A 65-residue minibinder on the GlcG/HbpS family protein of Nitrobacter vulgaris

The target is a GlcG/HbpS family heme-binding protein from the bacterium Nitrobacter vulgaris, and the sequence shown may be only one domain of it.

Target sequence: MLSLLKARKIVDQATRRARELGVNISVAVCDNTGRLVALNQMDRSRGWEADRCSIGKAVAAAVSGLPSDRLMERLQRHGLRPISYVVPPRGQRGGLPVFQRGVVQGGCGVSGSATEAQDEECARAGIAAIEETIIESAPGGARSDIFIENRDVK

The binder is a small helical protein of 65 residues, and two of its helices, joined by a short loop, face the target.

Starting binder sequence: MDMEDLYFRKKQSEFAKEQIEKIKNILENDPEIDPLDREILKKLLKYYQEMVEKYEKLMHELFGL

Folding the sequences together gives this model.
Amino acid sequence: MLSLLKARKIVDQATRRARELGVNISVAVCDNTGRLVALNQMDRSRGWEADRCSIGKAVAAAVSGLPSDRLMERLQRHGLRPISYVVPPRGQRGGLPVFQRGVVQGGCGVSGSATEAQDEECARAGIAAIEETIIESAPGGARSDIFIENRDVK
Amino acid sequence: MDMEDLYFRKKQSEFAKEQIEKIKNILENDPEIDPLDREILKKLLKYYQEMVEKYEKLMHELFGL
Repeated sequence: MLSLLKARKIVDQATRRARELGVNISVAVCDNTGRLVALNQMDRSRGWEADRCSIGKAVAAAVSGLPSDRLMERLQRHGLRPISYVVPPRGQRGGLPVFQRGVVQGGCGVSGSATEAQDEECARAGIAAIEETIIESAPGGARSDIFIENRDVK
Repeated sequence: MDMEDLYFRKKQSEFAKEQIEKIKNILENDPEIDPLDREILKKLLKYYQEMVEKYEKLMHELFGL
């Protein structure tokens, strides 16, 4: 199950990436049941449409284990509409699955960037924040439990 | 809760009910469906069913419906 602590790291890092890109986003993280765990809405993002879109993309990725636009391609083959009814069939990029130990545990969705590629870039940056860094060669058999969670905030 | 939030939840529930019907039909009537799509549709069906249940519980709690 995706913890609140990890979900917070994802949304904060995605927001940080958005600032670097000069865009204002909504970013949502849900668990593998589609339950919203964390949401960051930047002050200048486009209101509740952006938050609803980001949630829909997060759920799409969590349910399918696929990027949200890839899920939409499969749904269209069956005559089905996107999970978030406020996001048109075009514009579904920006949701990515959150894997832990090879198992999808949730999803991260971003809306509000200048392009769909930037939405997905922000989501990817957020997910990278919870990837475990393996510290090789711990001398003397000592194991380091230190995750380098905030390297980009030095 | 304001009227826009309630309206949005109503529209979500109506949308979910429509998708539930379509997904059930596909799962019942397409034996050659891609196995990955079948598993995705099963998960999506559960997600929509839970969304409808949450909305109906909300309506019961707020209005006795």

The site combines helical and loop surface. The target's helices contribute Arg52, Val59, Val63, Ser64, Leu71, Arg74 and His78, while its loops contribute Gly34, Leu80, Arg81, Ile83 and Tyr85. It is therefore a greasy surface studded with positive charge. In the starting model, the binder's helix 1 lays Phe8, Lys11, Gln12 and Phe15 along the target's Tyr85, with Phe8 also touching Arg52 and Phe15 also touching Arg81. Further along, Glu18 forms a salt bridge with Arg81, and Lys22, Ile23 and Ile26 cover Leu80. In the loop, Ile33 meets His78 and Asp34 pairs with Arg74. On helix 2, Asp37 engages Arg74, Arg77 and His78, and Ile40, Lys43, Leu44 and Tyr47 cover the nonpolar patch around Val63.

Structures and outcomes alike are computed, and no laboratory binding measurement supports any of them. Each round is compared with the template, meaning the best design so far, and a variant replaces the template only when it is predicted to be better.

The first round tests E39I on helix 2, and the substitution is predicted to be neutral. Neither the binder's Glu39 nor its replacement Ile39 makes a lasting contact with the target, which probably explains why so little changes. Some new contacts do appear on helix 1, where Phe8 reaches the target's Val86 and Phe15 reaches Pro82 and Ser84, but they bring no predicted gain. The starting design remains the template.

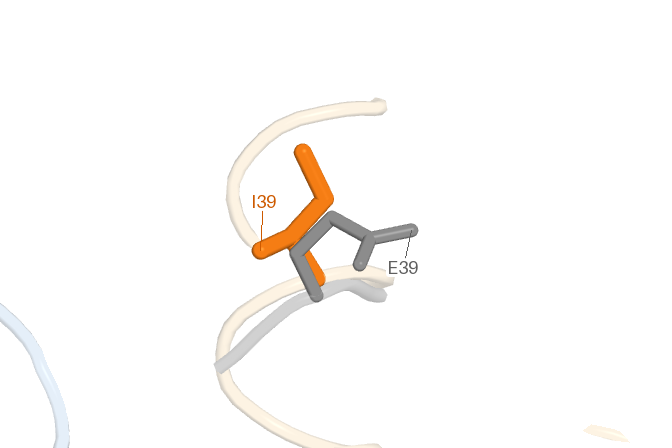
Close-up of E39I, with the old side chain in gray and the new one in orange; target residues would be blue, but none is close enough to be drawn. Each close-up shows one of several predicted models, with close polar atoms joined by dashes; some don't hold up in repeat predictions, and the text doesn't count them.

The next round makes the substitution F15Y on helix 1, and predicted affinity increases. Phe15 lies against the target's Arg81 and Tyr85. Tyr15 keeps both contacts, adds Pro82 and Ser84, and forms a side-chain hydrogen bond to the backbone of Pro82. The likely reason is that tyrosine retains the aromatic ring while adding a hydroxyl group that can hydrogen bond. Two contacts are lost elsewhere, Ile26 with His78 and the Asp37 salt bridge with Arg77, without cancelling the predicted benefit. F15Y is carried forward.

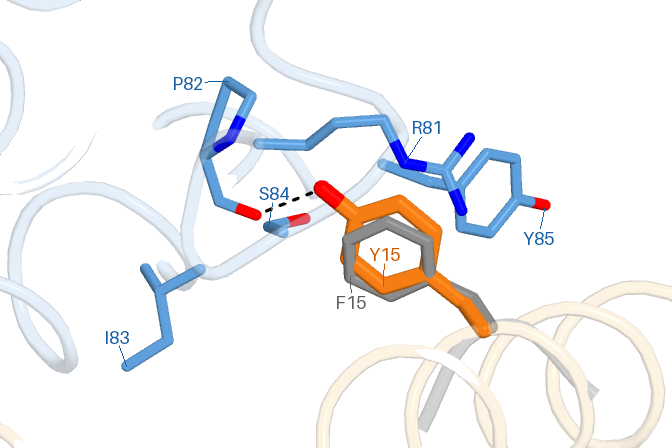
Close-up of F15Y, with the target's Arg81, Pro82, Ile83, Ser84 and Tyr85.

Y15R + Q19E + K43L come together in the following round, and the modelled interface deteriorates sharply. Arg15 still touches Arg81 and gains Ile83, but it gives up Pro82, Ser84, Tyr85 and the hydrogen bond to the Pro82 backbone. Glu19, by contrast, gains a salt bridge with Arg81 and keeps the hydrogen bond that Gln19 made to that residue's backbone. On helix 2, Leu43 has only a slight contact with Val63, where Lys43 had a fuller one. A plausible contributor is the positive charge that Arg15 sets close to the target's own Arg81, though the three substitutions cannot be separated here. The template stays as it was.

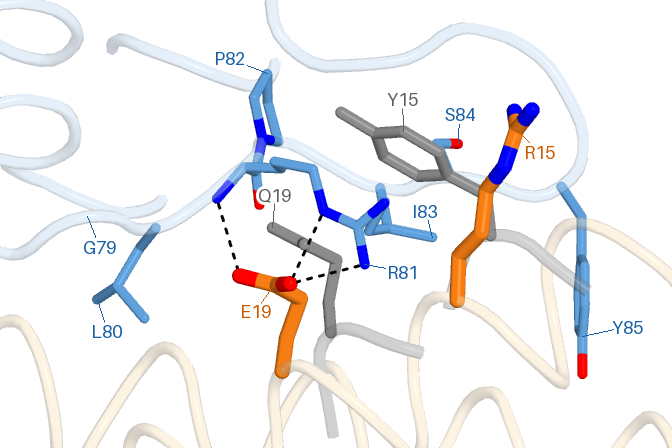
Close-up of Y15R and Q19E, with the target's Gly79, Leu80, Arg81, Pro82, Ile83, Ser84 and Tyr85.

Another triple, Q19D + I23R + K43I, is expected to reduce affinity. Asp19 forms a salt bridge with Arg81 but loses the side-chain hydrogen bond that Gln19 made to the Arg81 backbone. Arg23 still lies against Leu80, as Ile23 did, and Ile43 still covers Val63. Gln12 and Tyr15 even pick up hydrogen bonds with the target. The contacts alone do not account for the decline; one possibility is that a charged arginine suits the nonpolar Leu80 less well than isoleucine does. The template is unchanged.

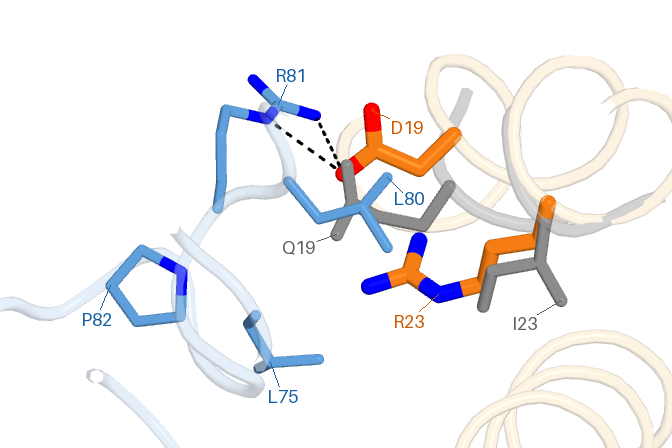
Close-up of Q19D and I23R, with the target's Leu75, Leu80, Arg81 and Pro82.

D34F, in the loop between the two helices, is predicted to be neutral. Asp34 forms a salt bridge with the target's Arg74, whereas Phe34 makes only a slight contact with it, and Tyr47 also lets go of Val63. The loss may be tolerated because the binder's Asp37 still supplies a negative charge to Arg74. The template keeps its aspartate.

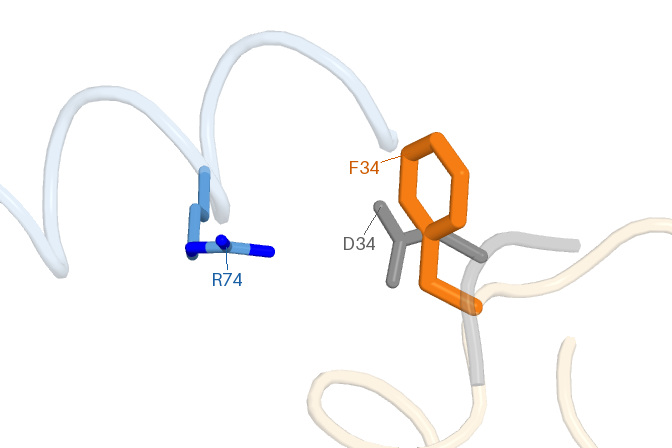
Close-up of D34F, with the target's Arg74.

With D37E, at the start of helix 2, predicted affinity decreases. Asp37 lies against Arg74 and His78, forms a salt bridge with Arg74 and hydrogen bonds to His78. Glu37 preserves the salt bridge and the hydrogen bond, and even adds a salt bridge with Arg77. What goes is the close contact with Arg74, along with Leu36's contact with the same residue. The charge is the same, so the extra length of glutamate may be what fits poorly, but the contacts explain the drop only in part. The template does not change.

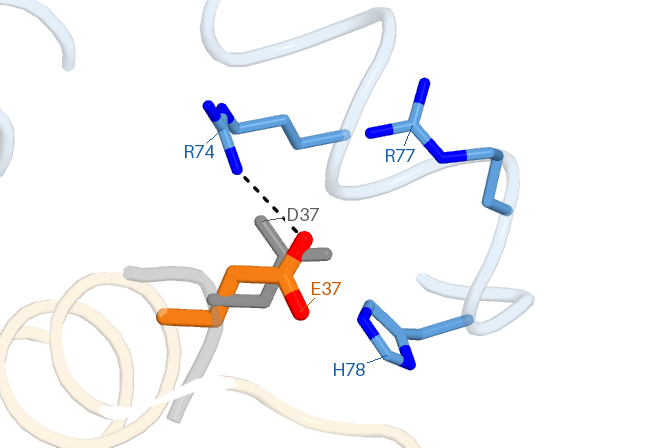
Close-up of D37E, with the target's Arg74, Arg77 and His78.

D37Y, at the same position, is predicted to be strongly deleterious. The model gives no reliable placement of the binder on the target, so there are no new contacts to interpret. A bulky ring in place of a small acid is a reasonable suspect. Asp37 stays.

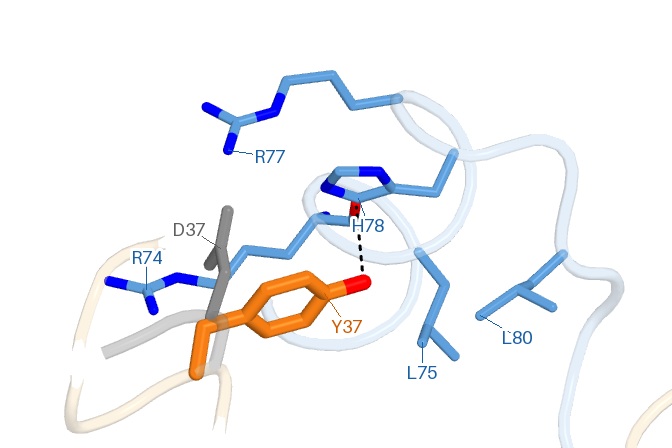
Close-up of D37Y, with the target's Arg74, Leu75, Arg77, His78 and Leu80.

Q19E is now tried on its own, and the modelled interface improves. Gln19 makes a side-chain hydrogen bond to the Arg81 backbone. Glu19 keeps that bond, lies against Arg81 and adds a salt bridge with it. Nearby, Gln12 gains hydrogen bonds to Ser84 and to the backbone of Ile83, and Ile26 regains His78. The simplest inference is that a negative charge suits the positively charged Arg81 better than a neutral amide does. Q19E joins F15Y in the template.

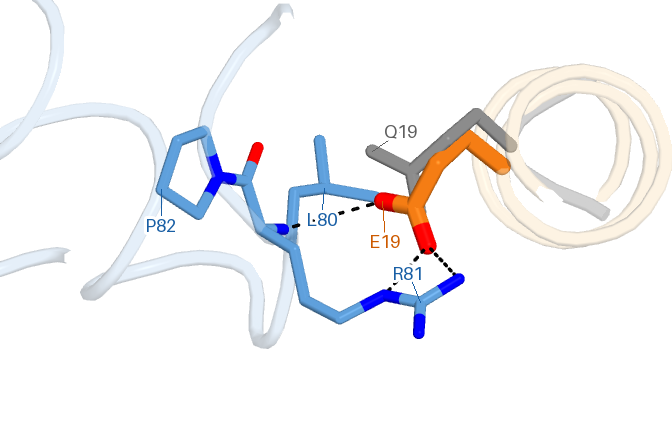
Close-up of Q19E, with the target's Leu80, Arg81 and Pro82.

Y15L brings a large predicted decrease in affinity. Tyr15 touches Arg81, Pro82, Ser84 and Tyr85 and hydrogen bonds to the Pro82 backbone; Leu15 touches only Ile83. The surroundings suffer too, as Lys11 leaves Tyr85 and Gln12 loses its hydrogen bonds to Ser84 and the Ile83 backbone. Leucine is nonpolar but has no aromatic ring, and the ring is probably what this spot misses. The template retains Tyr15.

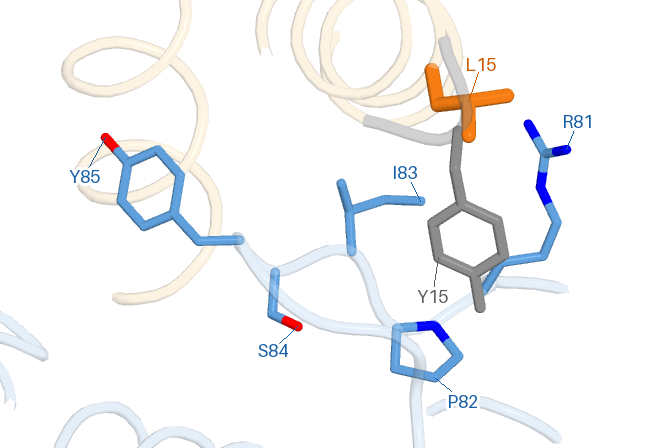
Close-up of Y15L, with the target's Arg81, Pro82, Ile83, Ser84 and Tyr85.

D5S + E18Y + D37N, made together, are expected to reduce affinity greatly. In the template, Asp5 pairs with the target's Arg52, Glu18 with Arg81, and Asp37 with Arg74 and Arg77. Ser5 makes no lasting contact, Tyr18 lies against Arg81 without a charge to offer, and Asn37 keeps hydrogen bonds to Arg74 and His78 but no salt bridge. Gln12 and Tyr48 also lose hydrogen bonds. Removing three negative charges that face arginines is the likely common thread, although the round cannot say which loss matters most. The template is kept.

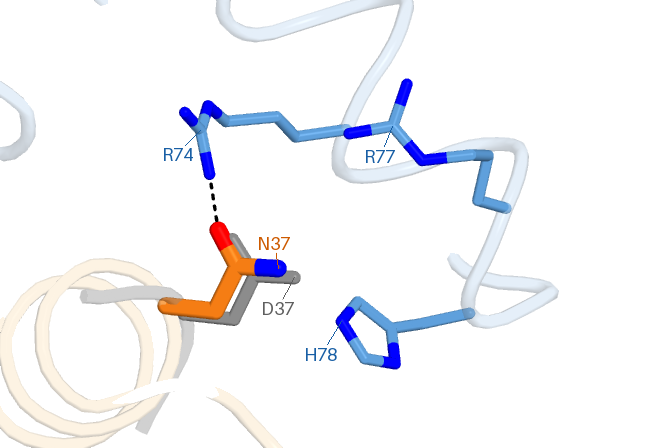
Close-up of D37N, with the target's Arg74, Arg77 and His78.

A single substitution on helix 2, Y48S, is predicted to be strongly deleterious. Tyr48 lies against the target's Ile83 and its side chain hydrogen bonds to that residue's backbone, while Ser48 makes no lasting contact at all. Leu44 gains Leu75, but Lys11 loses Tyr85 and Gln12 loses its hydrogen bonds to Ser84 and the Ile83 backbone. Serine is probably just too small to replace what the tyrosine does. Tyr48 remains in the template.

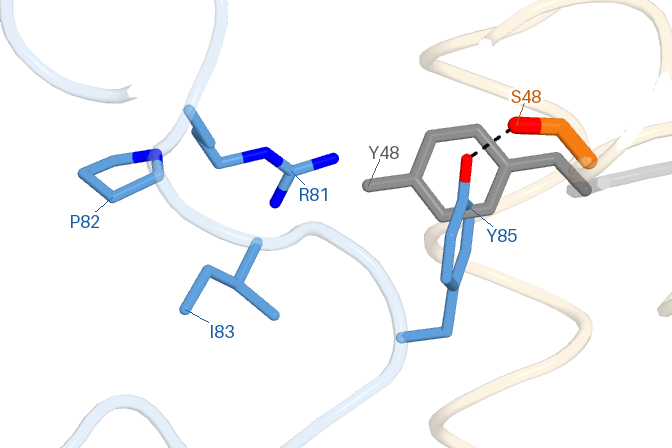
Close-up of Y48S, with the target's Arg81, Pro82, Ile83 and Tyr85.

N25Y, on helix 1, leaves predicted affinity essentially unchanged. Neither asparagine nor tyrosine makes a lasting contact with the target at this position, so the even result is unsurprising. The template still carries Asn25.

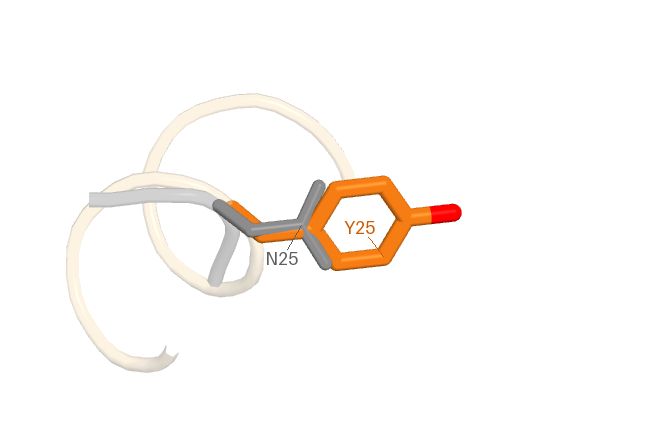
Close-up of N25Y; no target residue is close enough to be drawn.

E4A, near the beginning of helix 1, is also predicted to be neutral. Glu4 has only faint contact with the target's Trp48 and Arg52, and Ala4 keeps a faint contact with Arg52. There is probably too little interaction here for its removal to matter. The template is unaltered.

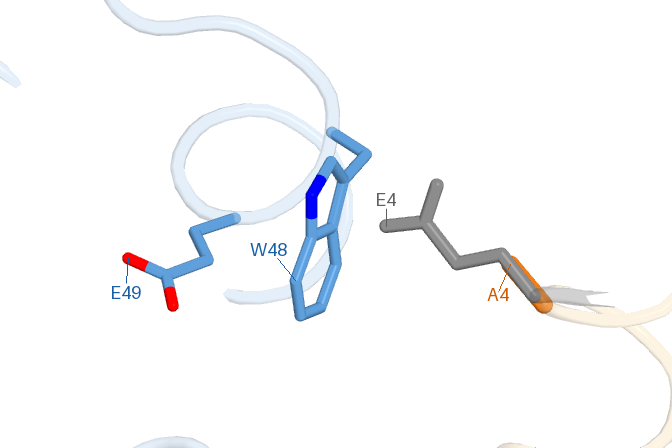
Close-up of E4A, with the target's Trp48 and Glu49.

When E4R + D37E + L41E are combined, the modelled interface deteriorates severely. The binder again has no dependable placement, so the new side chains cannot be assigned contacts. In the template, Leu41 lies against Leu80, and Asp37 engages Arg74, Arg77 and His78. Putting a charged glutamate where a leucine meets a nonpolar residue is a likely contributor, but D37E is also predicted to be harmful alone, and the round does not divide the blame. The template survives intact.

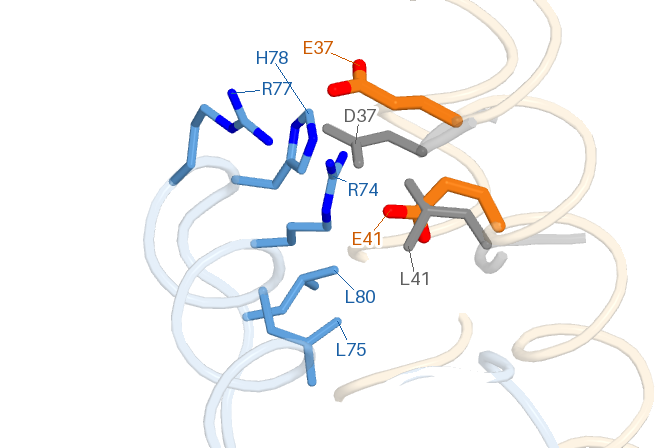
Close-up of D37E and L41E, with the variant laid onto the earlier design's pose and the target's Arg74, Leu75, Arg77, His78 and Leu80.

L36I + D37L + K43M together are predicted to be neutral. That is surprising, because Leu37 keeps only the contact with His78 and gives up the salt bridges with Arg74 and Arg77, while Ile36 loses Arg74. Met43 holds on to Val63. Leu44 gains Leu75 and Tyr47 gains Gly34, but Gln12, Ile26 and Tyr48 each lose a contact. The contacts do not settle why the result is even; gains and losses may simply offset one another. The template stands.

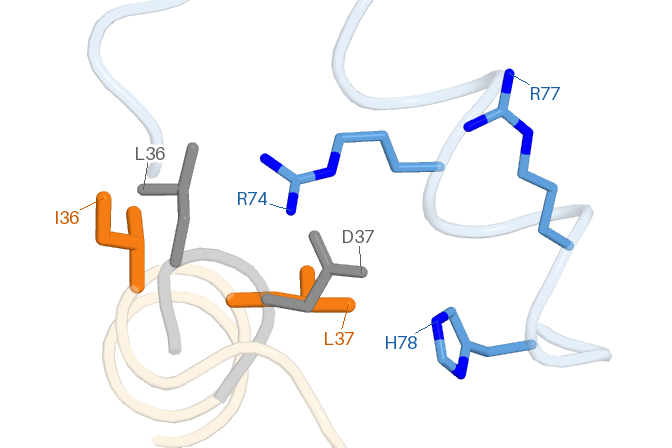
Close-up of D37L and L36I, with the target's Arg74, Arg77 and His78.

In the round that combines E39I + L41F + E50R, all on helix 2, the substitutions are predicted to be beneficial. Leu41 touches only Leu80, while Phe41 reaches Leu75, His78 and Leu80. Glu50 has no lasting contact, while the side chain of Arg50 hydrogen bonds to the backbone of the target's Thr33. Ile39 still touches nothing, as when it was tried alone. Asp37 gives up its salt bridge with Arg77 and its close contact with His78. The larger aromatic surface of Phe41 may well help, but its share cannot be separated from that of Arg50. All three substitutions enter the template.

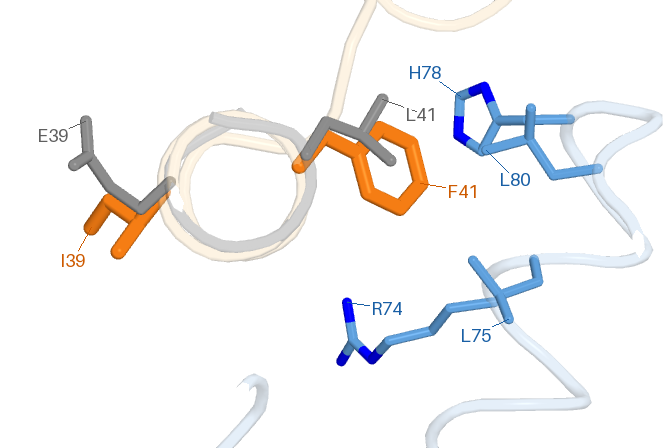
Close-up of L41F and E39I, with the target's Arg74, Leu75, His78 and Leu80.

L44M is predicted to be neutral. Leu44 lies against Ile83; Met44 keeps that contact and adds Val63 and Leu75, and Ile40 gains Leu66. The extra contacts bring no predicted advantage, perhaps because the two side chains are both nonpolar and similar in size. Leu44 stays in the template.

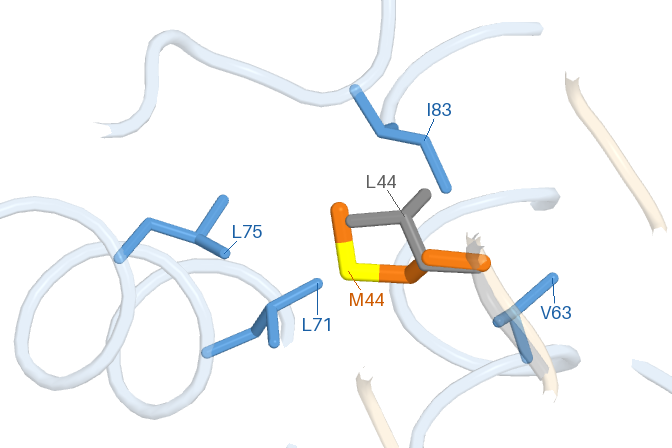
Close-up of L44M, with the target's Val63, Leu71, Leu75 and Ile83.

E4N + E19A + Y47N are expected to reduce affinity by a wide margin. Ala19 loses the salt bridge and hydrogen bond to Arg81, leaving slight contact with Leu80 and Ile83. Tyr47 lies against Gly34, Val59 and Ile83, whereas Asn47 only grazes Val59. Asn4 makes no lasting contact. Tyr15 also loses Pro82, and Lys11 loses Tyr85. The lost charge at position 19 and the lost aromatic ring at position 47 are both plausible causes, and this round cannot rank them. The template is not replaced.

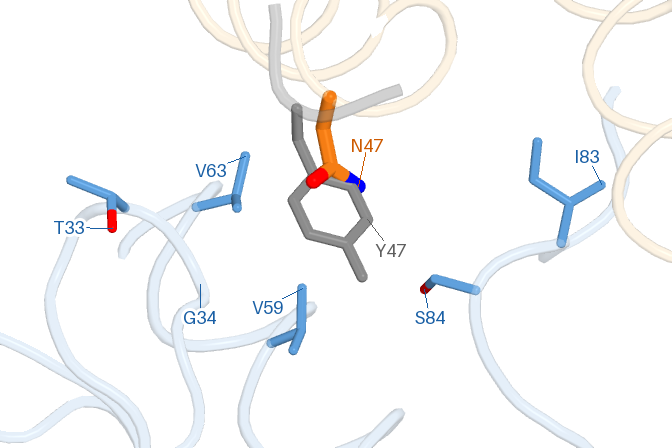
Close-up of Y47N, with the target's Thr33, Gly34, Val59, Val63, Ile83 and Ser84.

I33V, in the loop, is predicted to be neutral. Ile33 lies against the target's His78, and Val33 touches it only slightly. Valine is a little smaller but equally nonpolar, which may be why the change goes almost unnoticed. Ile33 is retained.

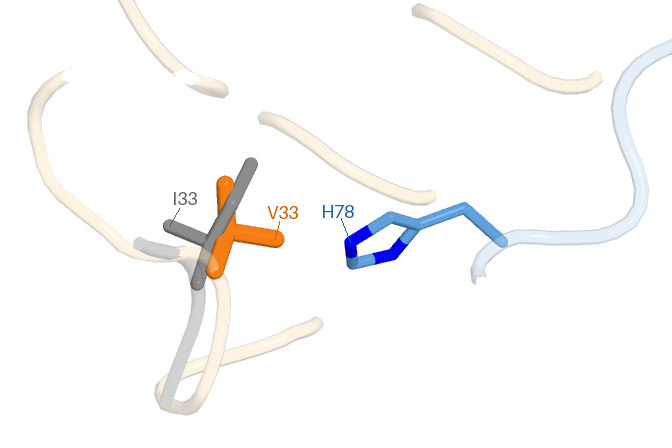
Close-up of I33V, with the target's His78.

The best design overall is therefore the template from the E39I + L41F + E50R round, which also carries F15Y and Q19E. Its predicted affinity is much higher than that of the starting design, and its modelled interface is a confident one.

Final binder sequence: MDMEDLYFRKKQSEYAKEEIEKIKNILENDPEIDPLDRIIFKKLLKYYQRMVEKYEKLMHELFGL

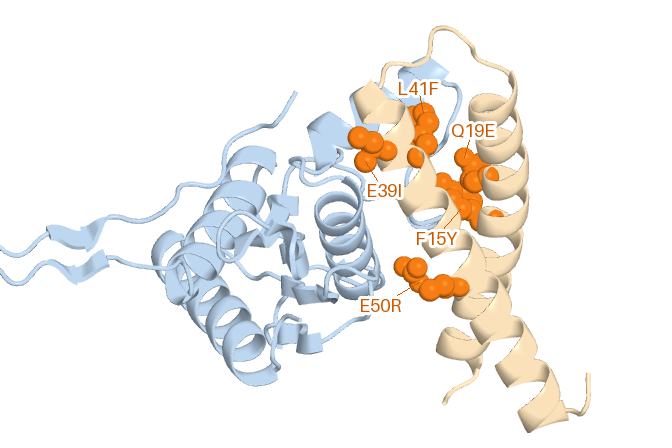
The whole final complex, with the target in pale blue, the binder in pale orange, and the side chains that differ from the start as orange spheres.

What this target wants, as far as the predictions go, is aromatic side chains at a few fixed points and negative charge opposite its arginines. Position 15 favors tyrosine, which lies along Arg81 to Tyr85; phenylalanine is workable but weaker, leucine is strongly disfavored, and arginine appears only in a triple that fares badly. Position 48 also favors tyrosine, which serine cannot replace. Position 47 probably wants its tyrosine too, though asparagine was tried there only in company.

At position 19, glutamate is favored over glutamine because it can pair with Arg81; aspartate and alanine both appear in losing combinations. Asp5 and Glu18 face Arg52 and Arg81 and are best left acidic, with the caution that they were changed only together with Asp37. Position 37 is subtler. Aspartate is the safe choice, since glutamate and especially tyrosine are disfavored, yet leucine is tolerated alongside two other changes, so the charge is not strictly essential. Asp34 can become phenylalanine at no predicted cost.

Around Leu80 and His78, the binder does best with nonpolar side chains at positions 23, 26, 33 and 41. Phenylalanine at 41 arrives in a winning set, possibly helped by Arg50 and its hydrogen bond to Thr33. Position 44 accepts leucine or methionine equally well. Positions 4, 25 and 39 have little or no contact with the target, and single changes there make no predicted difference.

The predictions advise against placing positive charge beside Arg81, charged side chains against Leu80, or small residues where a tyrosine meets the target. They also suggest that counting contacts is not enough, since several variants gain contacts without any predicted gain in affinity.